The target is a bacterial HicB family protein.

Target sequence: MKYAIVVAFSDEDEGYIATVPELPGCSAFGDTEEDAIKEVKIAASLWLSAATKAGRKAPEPIVEKQFKGRFPLRLPGDLRRKLELEAKRKGVSLNQLILQRIA

Starting minibinder sequence: MSRRELRKLEFKIINFAAFGNPEIADEIKNTLSEEDVKELEAEFAKLIVKEIEDEDIREIILDTFENSVRIILGQ

Folding the sequences together gives this model.
């Protein structure tokens, strides 16, 4: 299975919850991390079967996606203004400033 | 039923839905009361409605789960 699996202990369930983020709502429980992982792979097969029956394509695994270098970034106006002013003061583009801060 | 017990039982039913293992069916059949079935199906439905936005995928998963329960109980 090429989808990501996230496993964490749940105090509420007194055991491990595994989820598959690329398959919304796909989760499973196990007494151990290993069991939770085994269980979520079974849940994923059922989820994908249901998606196919619903006429949906299987989500693309994020590790196989080819990300384009551009995407629209939505910023609150006040934050946009602050970043524009900082970029001007530093003599860099807004794009470069943002990359410097998140790297 | 405790939340832990509900989760384990949900998995066994999902496993049966995927593979049809008769040993799992026999195990579940001997441990479920009518009240347990109602609680289990209600809790699974709440989870699926909350977790899955796509109505068509949600309905198929719910139908598959409920159908598996009926098969396990010989209904």

All structures and binding effects here are computed predictions, not experimental measurements.

## Mutant 1: Asn15 and Ile48

We swap the binder's Asn15 to Arg in helix 1 and Ile48 to Gln in helix 3. Asn15 only grazes target Ile42, and Ile48 has no consistent partner. The predicted verdict is beneficial, so this mutant becomes the baseline for further swaps. Arg15 forms a salt bridge with target Glu39 and rests against Ile42, while Gln48 hydrogen-bonds to target Ser27. Either new polar pairing could explain the gain.

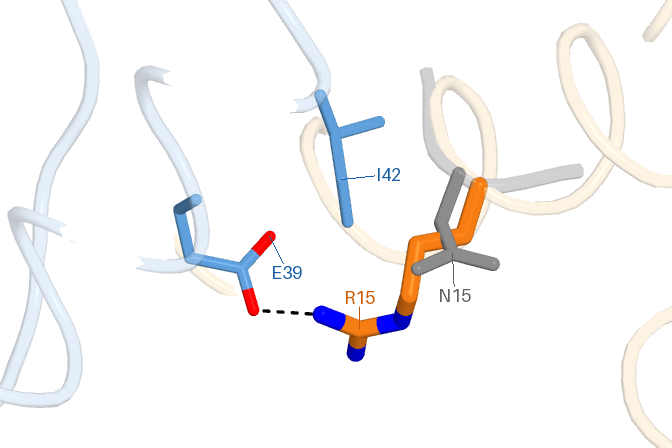
Asn15 to Arg beside target Glu39 and Ile42, with the old side chain gray, the new one orange and target residues blue. In every panel, a dashed line is a polar contact in that particular model; the description keeps to bonds found in a majority of the models.

## Mutant 2: Arg7

Arg7 to Asp replaces a helix 1 residue that lies against target Phe29 and pairs with Asp13. Our calculations indicate that this disfavors complex formation, and the baseline stands. Asp7 still touches both, but probably repels the aspartate that arginine attracted. Farther away, binder Ile52 loses touch with target Gly25.

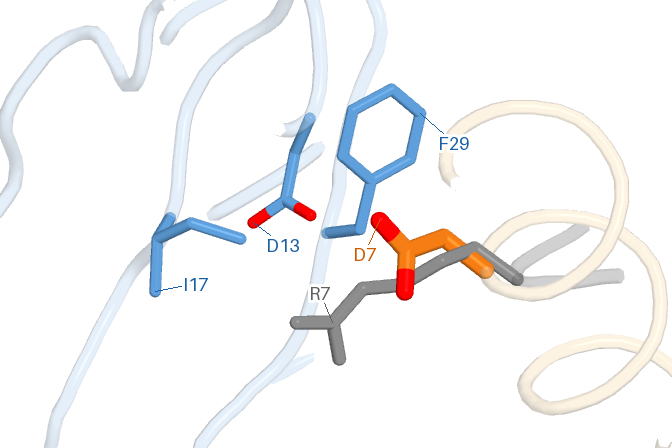
Arg7 to Asp, with target Asp13, Ile17 and Phe29.

## Mutant 3: Phe19 and Ile52

Phe19 to Ile and Ile52 to Tyr alter the binder's helix 1 contact with target Ile42 and its loop contact with target Gly25, respectively. One would expect this mutant to bind far more weakly than the baseline. It cannot be placed reliably on the target, so there are no contacts to tell us which swap is responsible.

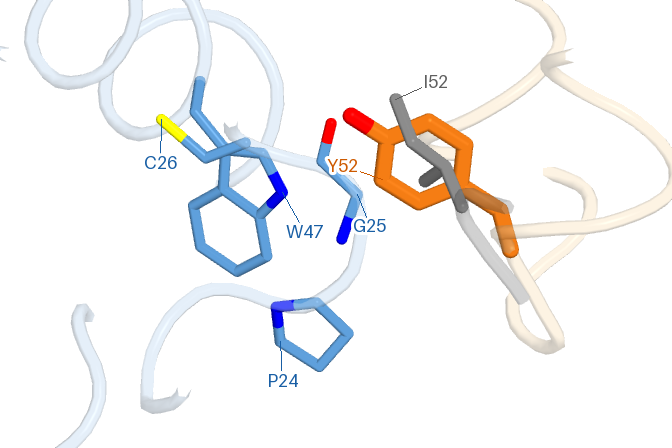
Ile52 to Tyr, with target Pro24, Gly25, Cys26 and Trp47.

## Mutant 4: Glu51 and Ile52

In the same binder loop, we swap Glu51 to Asp and Ile52 to Phe. Glu51 brushes target Pro24 and Gly25, and Ile52 sits on that glycine. The pair likely makes a much looser binder, with no dependable bound arrangement. Packing against glycine means packing against backbone, which may leave little room for a ring, though the shorter acid could also matter.

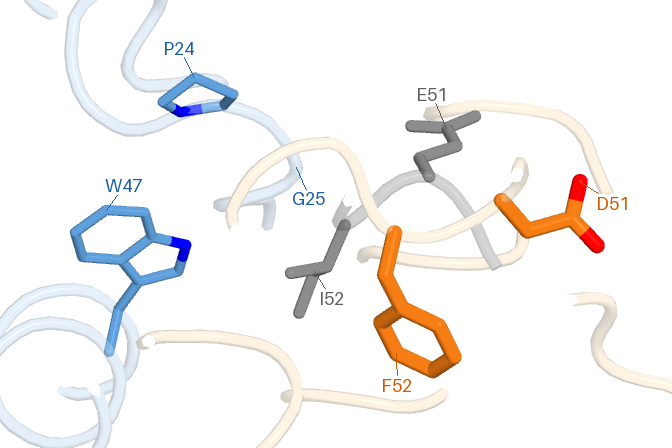
Ile52 to Phe and Glu51 to Asp, overlaid on the baseline pose near target Pro24, Gly25 and Trp47.

## Mutant 5: Ala17 and Ala18

Ala17 to Pro and Ala18 to Thr change neighbors in binder helix 1. Both alanines lightly touch target Leu46, and Ala18 also grazes target Ile42. Predicted affinity falls sharply, and the binder's placement becomes uncertain. Proline lacks the amide hydrogen a helix relies on, making it a plausible but unproven culprit.

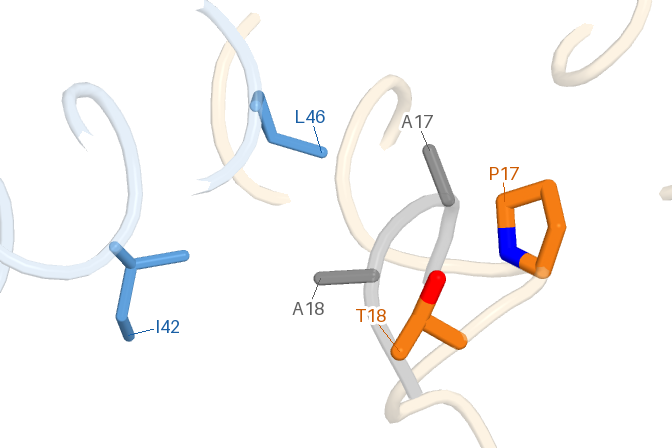
Ala17 to Pro and Ala18 to Thr, with target Ile42 and Leu46.

## Mutant 6: Asp54

Asp54 to Trp replaces a binder loop residue salt-bridged to target Arg56. The modelled interaction is greatly weakened, and no trustworthy pose emerges. The cost may come from losing the charge, from forcing a bulky indole into the loop, or both.

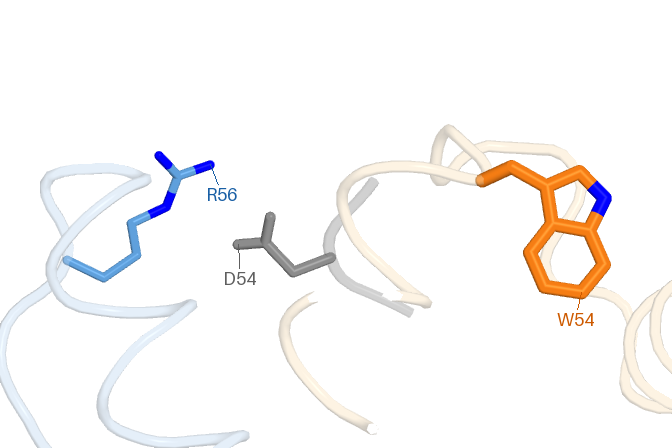
Asp54 to Trp, overlaid on the baseline pose beside target Arg56.

## Mutant 7: Arg15 and Phe19

We swap the binder's Arg15 to Val and Phe19 to Gln. Both old residues lean on target Ile42, and the arginine also pairs with target Glu39. The computed verdict is detrimental. Val15 keeps the packing without the salt bridge, Gln19 hardly reaches Ile42, and binder Ile52 leaves target Gly25. Lost charge pairing and thinner hydrophobic cover may both contribute.

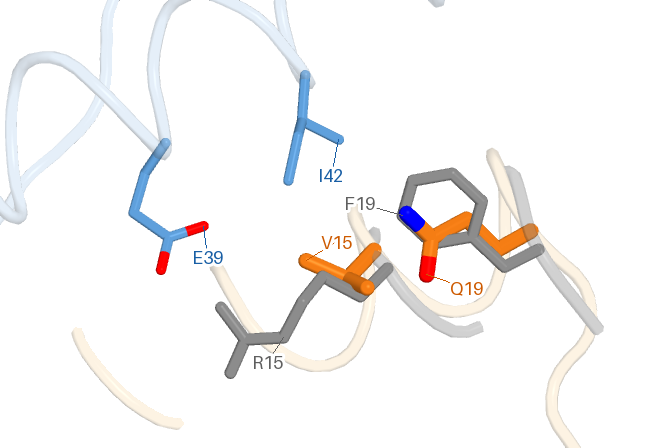
Arg15 to Val and Phe19 to Gln, with target Glu39 and Ile42.

## Mutant 8: Ile60

Ile60 to Thr falls in binder helix 4, where isoleucine nestles against target Ala50, Lys53 and Ala54. The calculations say this disfavors the complex. Thr60 keeps Ala50 and Lys53 but misses Ala54, suggesting that this largely nonpolar patch prefers the longer, greasier side chain.

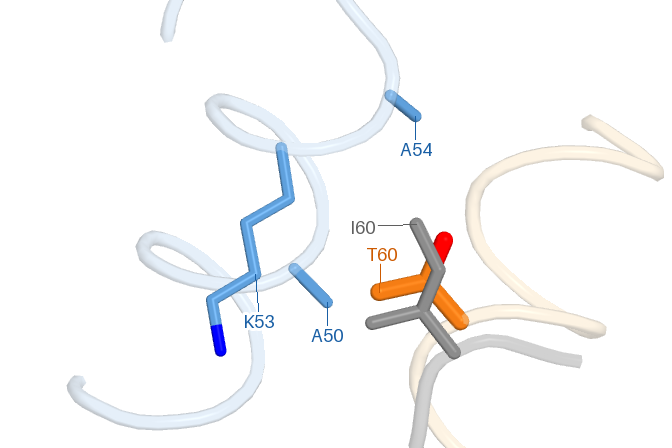
Ile60 to Thr, with target Ala50, Lys53 and Ala54.

## Mutant 9: Arg15 and Asn30

Arg15 to Asn restores the binder's original residue opposite target Glu39 and Ile42, while Asn30 to Gly changes a helix 2 position with no lasting target contact. We would expect weaker binding than the baseline. Asn15 touches Ile42 but makes no salt bridge. That supports a role for the arginine's charge, although glycine could also destabilize helix 2.

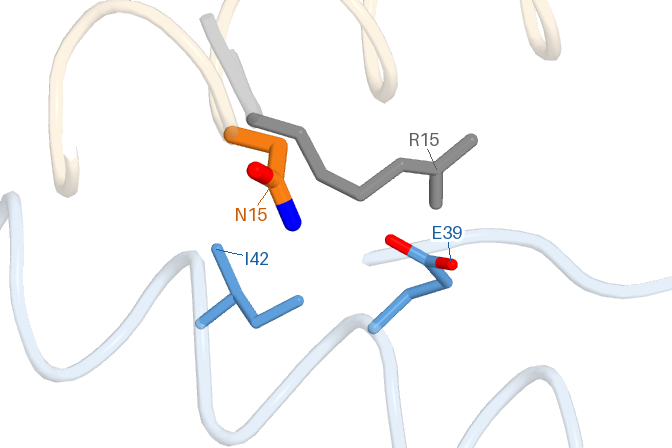
Arg15 to Asn, with target Glu39 and Ile42.

## Mutant 10: Arg7 and Phe11

The binder swaps are Arg7 to Pro and Phe11 to Asn. Arg7 engages target Asp13 and Phe29, and Phe11 lies against target Ala28 and Glu39. Together they likely give a far looser binder, and no convincing complex is found. A disrupted helix, a missing salt bridge and lost hydrophobic surface are all possible causes.

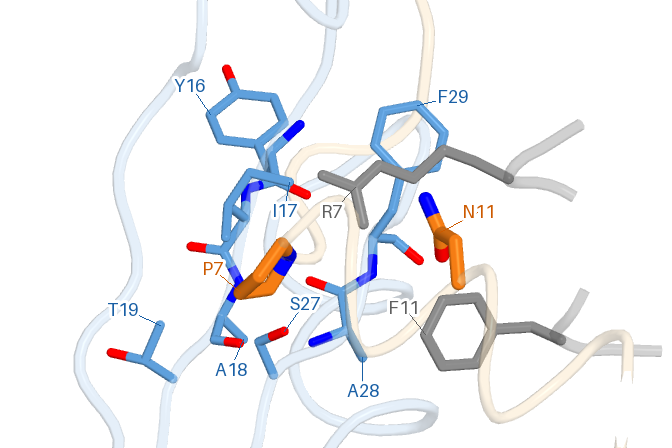
Phe11 to Asn and Arg7 to Pro, overlaid on the baseline pose near target Tyr16 through Thr19 and Ser27 through Phe29.

## Mutant 11: Arg3 and Ile14

Next come Arg3 to Ala and Ile14 to Tyr in binder helix 1. Arg3 forms salt bridges with target Glu12 and Asp13, and Ile14 meets target Leu46. Computed affinity drops steeply. Ala3 lets go of the target, Tyr14 still meets Leu46, and binder Phe11 picks up target Phe29. Releasing the acidic loop seems the simplest explanation, but tyrosine's bulk cannot be excluded.

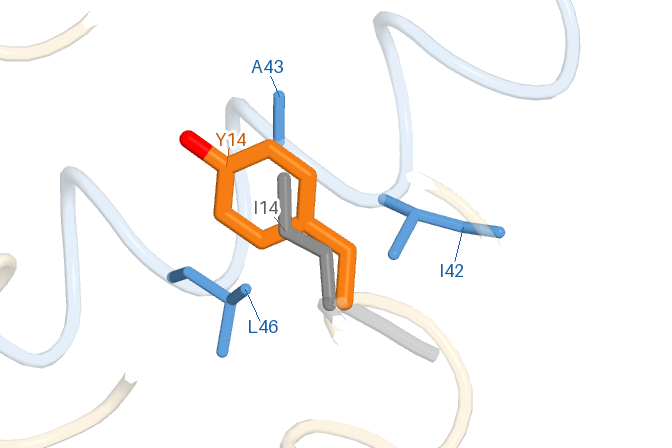
Ile14 to Tyr, with target Ile42, Ala43 and Leu46.

## Mutant 12: Ile57

Ile57 to Leu moves a methyl branch in binder helix 4, amid target Trp47, Ala50, Ala51 and Arg56. By our calculations, complex formation is less favorable. Leu57 keeps all those neighbors except Arg56. Since the residues are isomers, shape probably matters here beyond hydrophobicity.

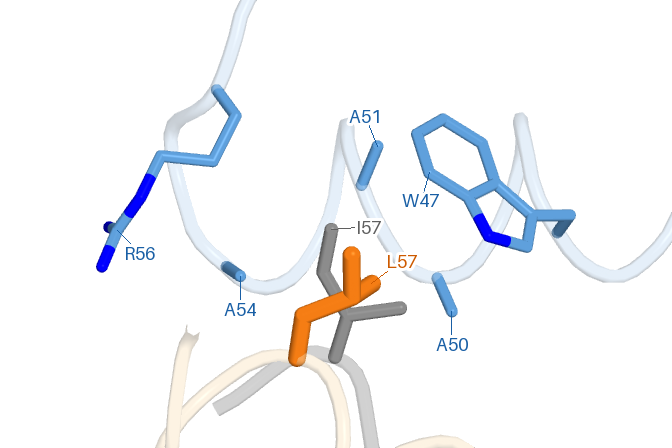
Ile57 to Leu, with target Trp47, Ala50, Ala51, Ala54 and Arg56.

## Mutant 13: Lys8

Lys8 to Tyr replaces a binder side chain that runs along target Phe29 and forms a salt bridge with Asp31. Binding is expected to be weaker than the baseline's. Tyr8 touches both and hydrogen-bonds to the aspartate, but a neutral hydrogen bond apparently cannot stand in for the charge pair.

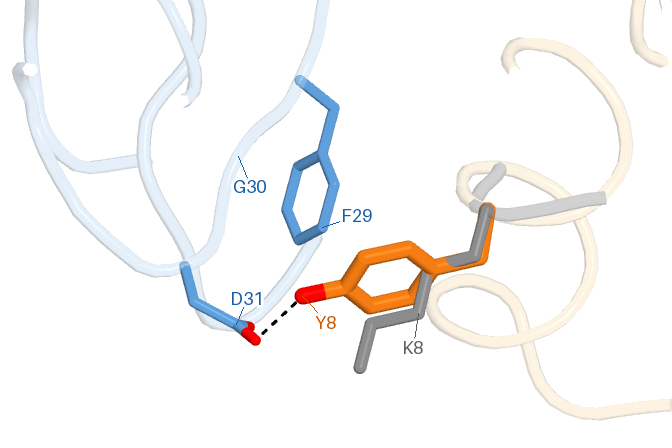
Lys8 to Tyr, with target Phe29, Gly30 and Asp31.

## Mutant 14: Arg7 and Phe19

We swap the binder's Arg7 to Glu, opposite target Asp13 and Phe29, and its Phe19 to Asp, opposite target Ile42. This likely loosens binding a great deal. Glu7 puts negative charge beside Asp13, and Asp19 disengages. Binder Arg4 gains a salt bridge to target Glu14, while binder Arg3 stops packing against Asp13. Repulsion and lost hydrophobic contact plausibly add up.

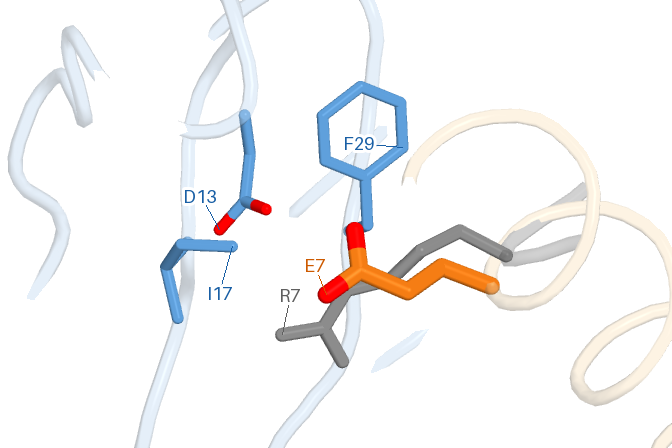
Arg7 to Glu, with target Asp13, Ile17 and Phe29.

## Mutant 15: Phe11

Phe11 to Val shrinks the binder helix 1 residue touching target Ala28 and Glu39. Predicted affinity rises substantially, and this becomes the baseline, still carrying Arg15 and Gln48. Val11 keeps Glu39 and trades Ala28 for target Phe29. That exchange hardly explains so large a gain; perhaps a compact side chain lets the helix settle better against the target's strand.

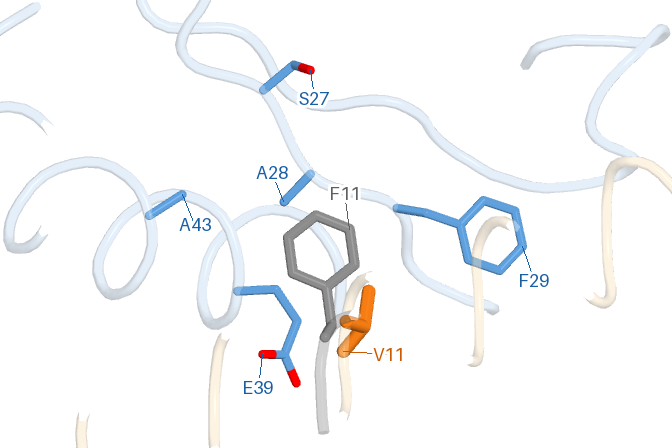
Phe11 to Val, with target Ser27, Ala28, Phe29, Glu39 and Ala43.

## Mutant 16: Val11 and Glu51

Val11 to Asn changes that binder contact with target Phe29 and Glu39, and Glu51 to Gly removes a side chain skimming target Pro24 and Gly25. The computed interaction is severely weakened. Asn11 keeps Glu39 and hydrogen-bonds to the Phe29 backbone, Gly51 has no stable partner, and the pose shifts.

Binder Ile14, Ala17 and Ile24 gain target Ile42, Leu46 and Ser45, respectively. However, binder Phe19 leaves Ile42, and binder Asp54 and Asp56 lose their salt bridges to target Arg56. The losses apparently dominate, whichever swap drives them.

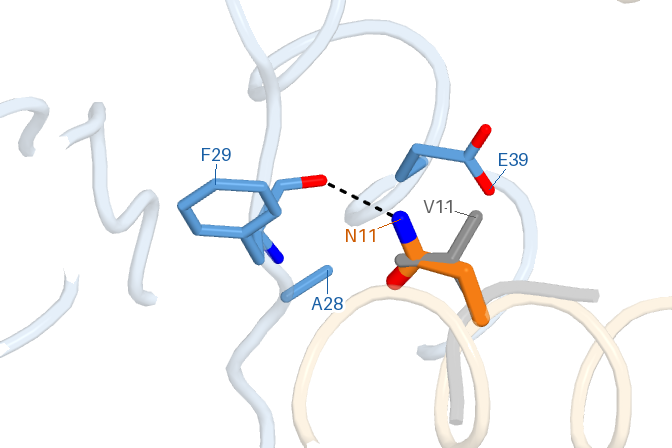
Val11 to Asn, with target Ala28, Phe29 and Glu39.

## Mutant 17: Arg7 and Ile60

Arg7 to Glu and Ile60 to Val alter binder helices 1 and 4. The arginine contacts target Asp13, Ile17 and Phe29, and the isoleucine covers target Ala50, Lys53 and Ala54. The predicted verdict is strongly detrimental, with no credible binding geometry. Charge repulsion and reduced packing would both fit the earlier swaps at these positions.

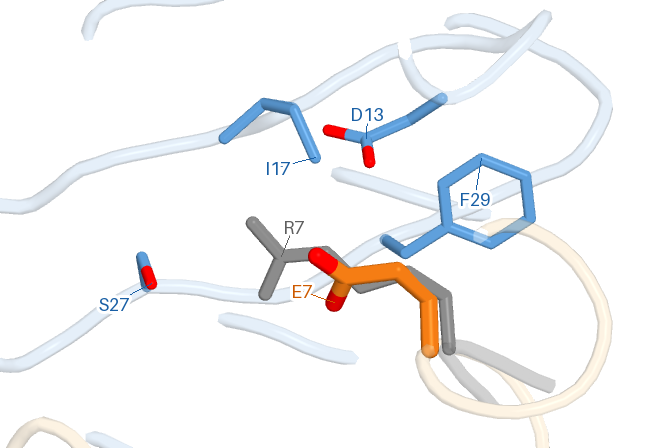
Arg7 to Glu, with target Asp13, Ile17, Ser27 and Phe29.

## Mutant 18: Ala18

Ala18 to Ile enlarges a binder residue resting on target Leu46. The calculations find it roughly neutral for complex formation, so the baseline keeps alanine. Ile18 additionally reaches target Ile42 and Ser45, and binder Ile61 and Thr64 now meet Leu46. There seems to be room here, but the contacts do not explain why filling it brings no benefit.

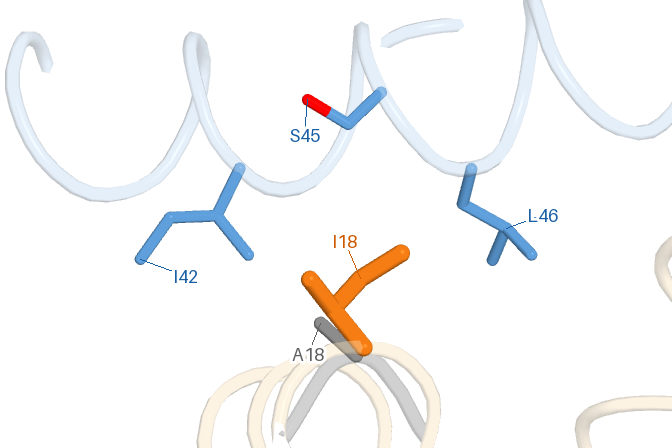
Ala18 to Ile, with target Ile42, Ser45 and Leu46.

## Mutant 19: Lys8 and Ile52

We swap the binder's Lys8 to Ile and Ile52 to Tyr. Lys8 engages target Phe29 and Asp31, and Ile52 covers target Gly25. One would expect weaker binding, and neither swap is kept. Ile8 retains Phe29 without the salt bridge, and Tyr52 finds no steady partner. Either loss could account for the decline.

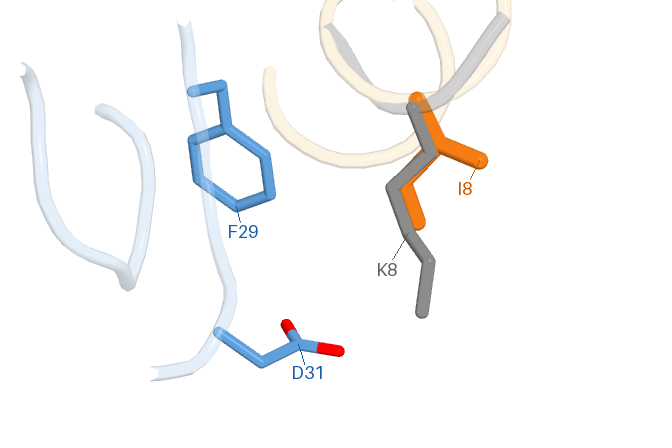
Lys8 to Ile, with target Phe29 and Asp31.

## What this target wants

The best design is mutant 15, carrying Phe11 to Val, Asn15 to Arg and Ile48 to Gln. It is predicted to bind far better than the start, with a confidently modelled interface.

Final sequence: MSRRELRKLEVKIIRFAAFGNPEIADEIKNTLSEEDVKELEAEFAKLQVKEIEDEDIREIILDTFENSVRIILGQ

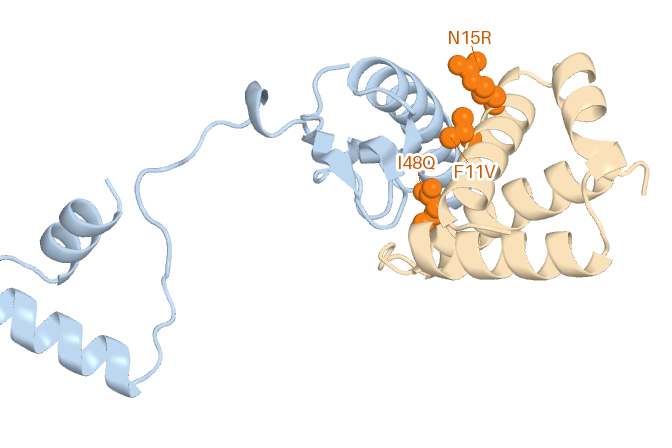
The final complex, with the target pale blue, the binder pale orange and side chains that differ from the start as orange spheres.

The predictions favor a positively charged helix 1. Binder Arg3 and Arg7 face the target's Glu12 and Asp13 loop, Arg4 and Lys8 pair with target Asp31, and Arg15 reaches target Glu39 despite the target's nearby Lys38. Elsewhere the polarity reverses, with binder Asp54 and Asp56 meeting target Arg56. Binder Gln48 adds a hydrogen bond to target Ser27, though its separate value is untested.

For packing, they favor compact valine at binder position 11, with hydrophobic Ile14 and Phe19 against target Leu46 and Ile42. Binder Ile52 covers target Gly25, while Ile57, Ile60 and Ile61 line the target helix from Trp47 to Ala54. Binder position 18 accepts alanine or isoleucine.

They argue against an acid at binder position 7, losing the charge at 8, tryptophan at 54, and reshaping or shortening the isoleucines at 57 and 60. Prolines in helix 1, asparagine at 11, polar residues at 19 and aromatics at 52 also look unfavorable, though that evidence comes only from paired swaps.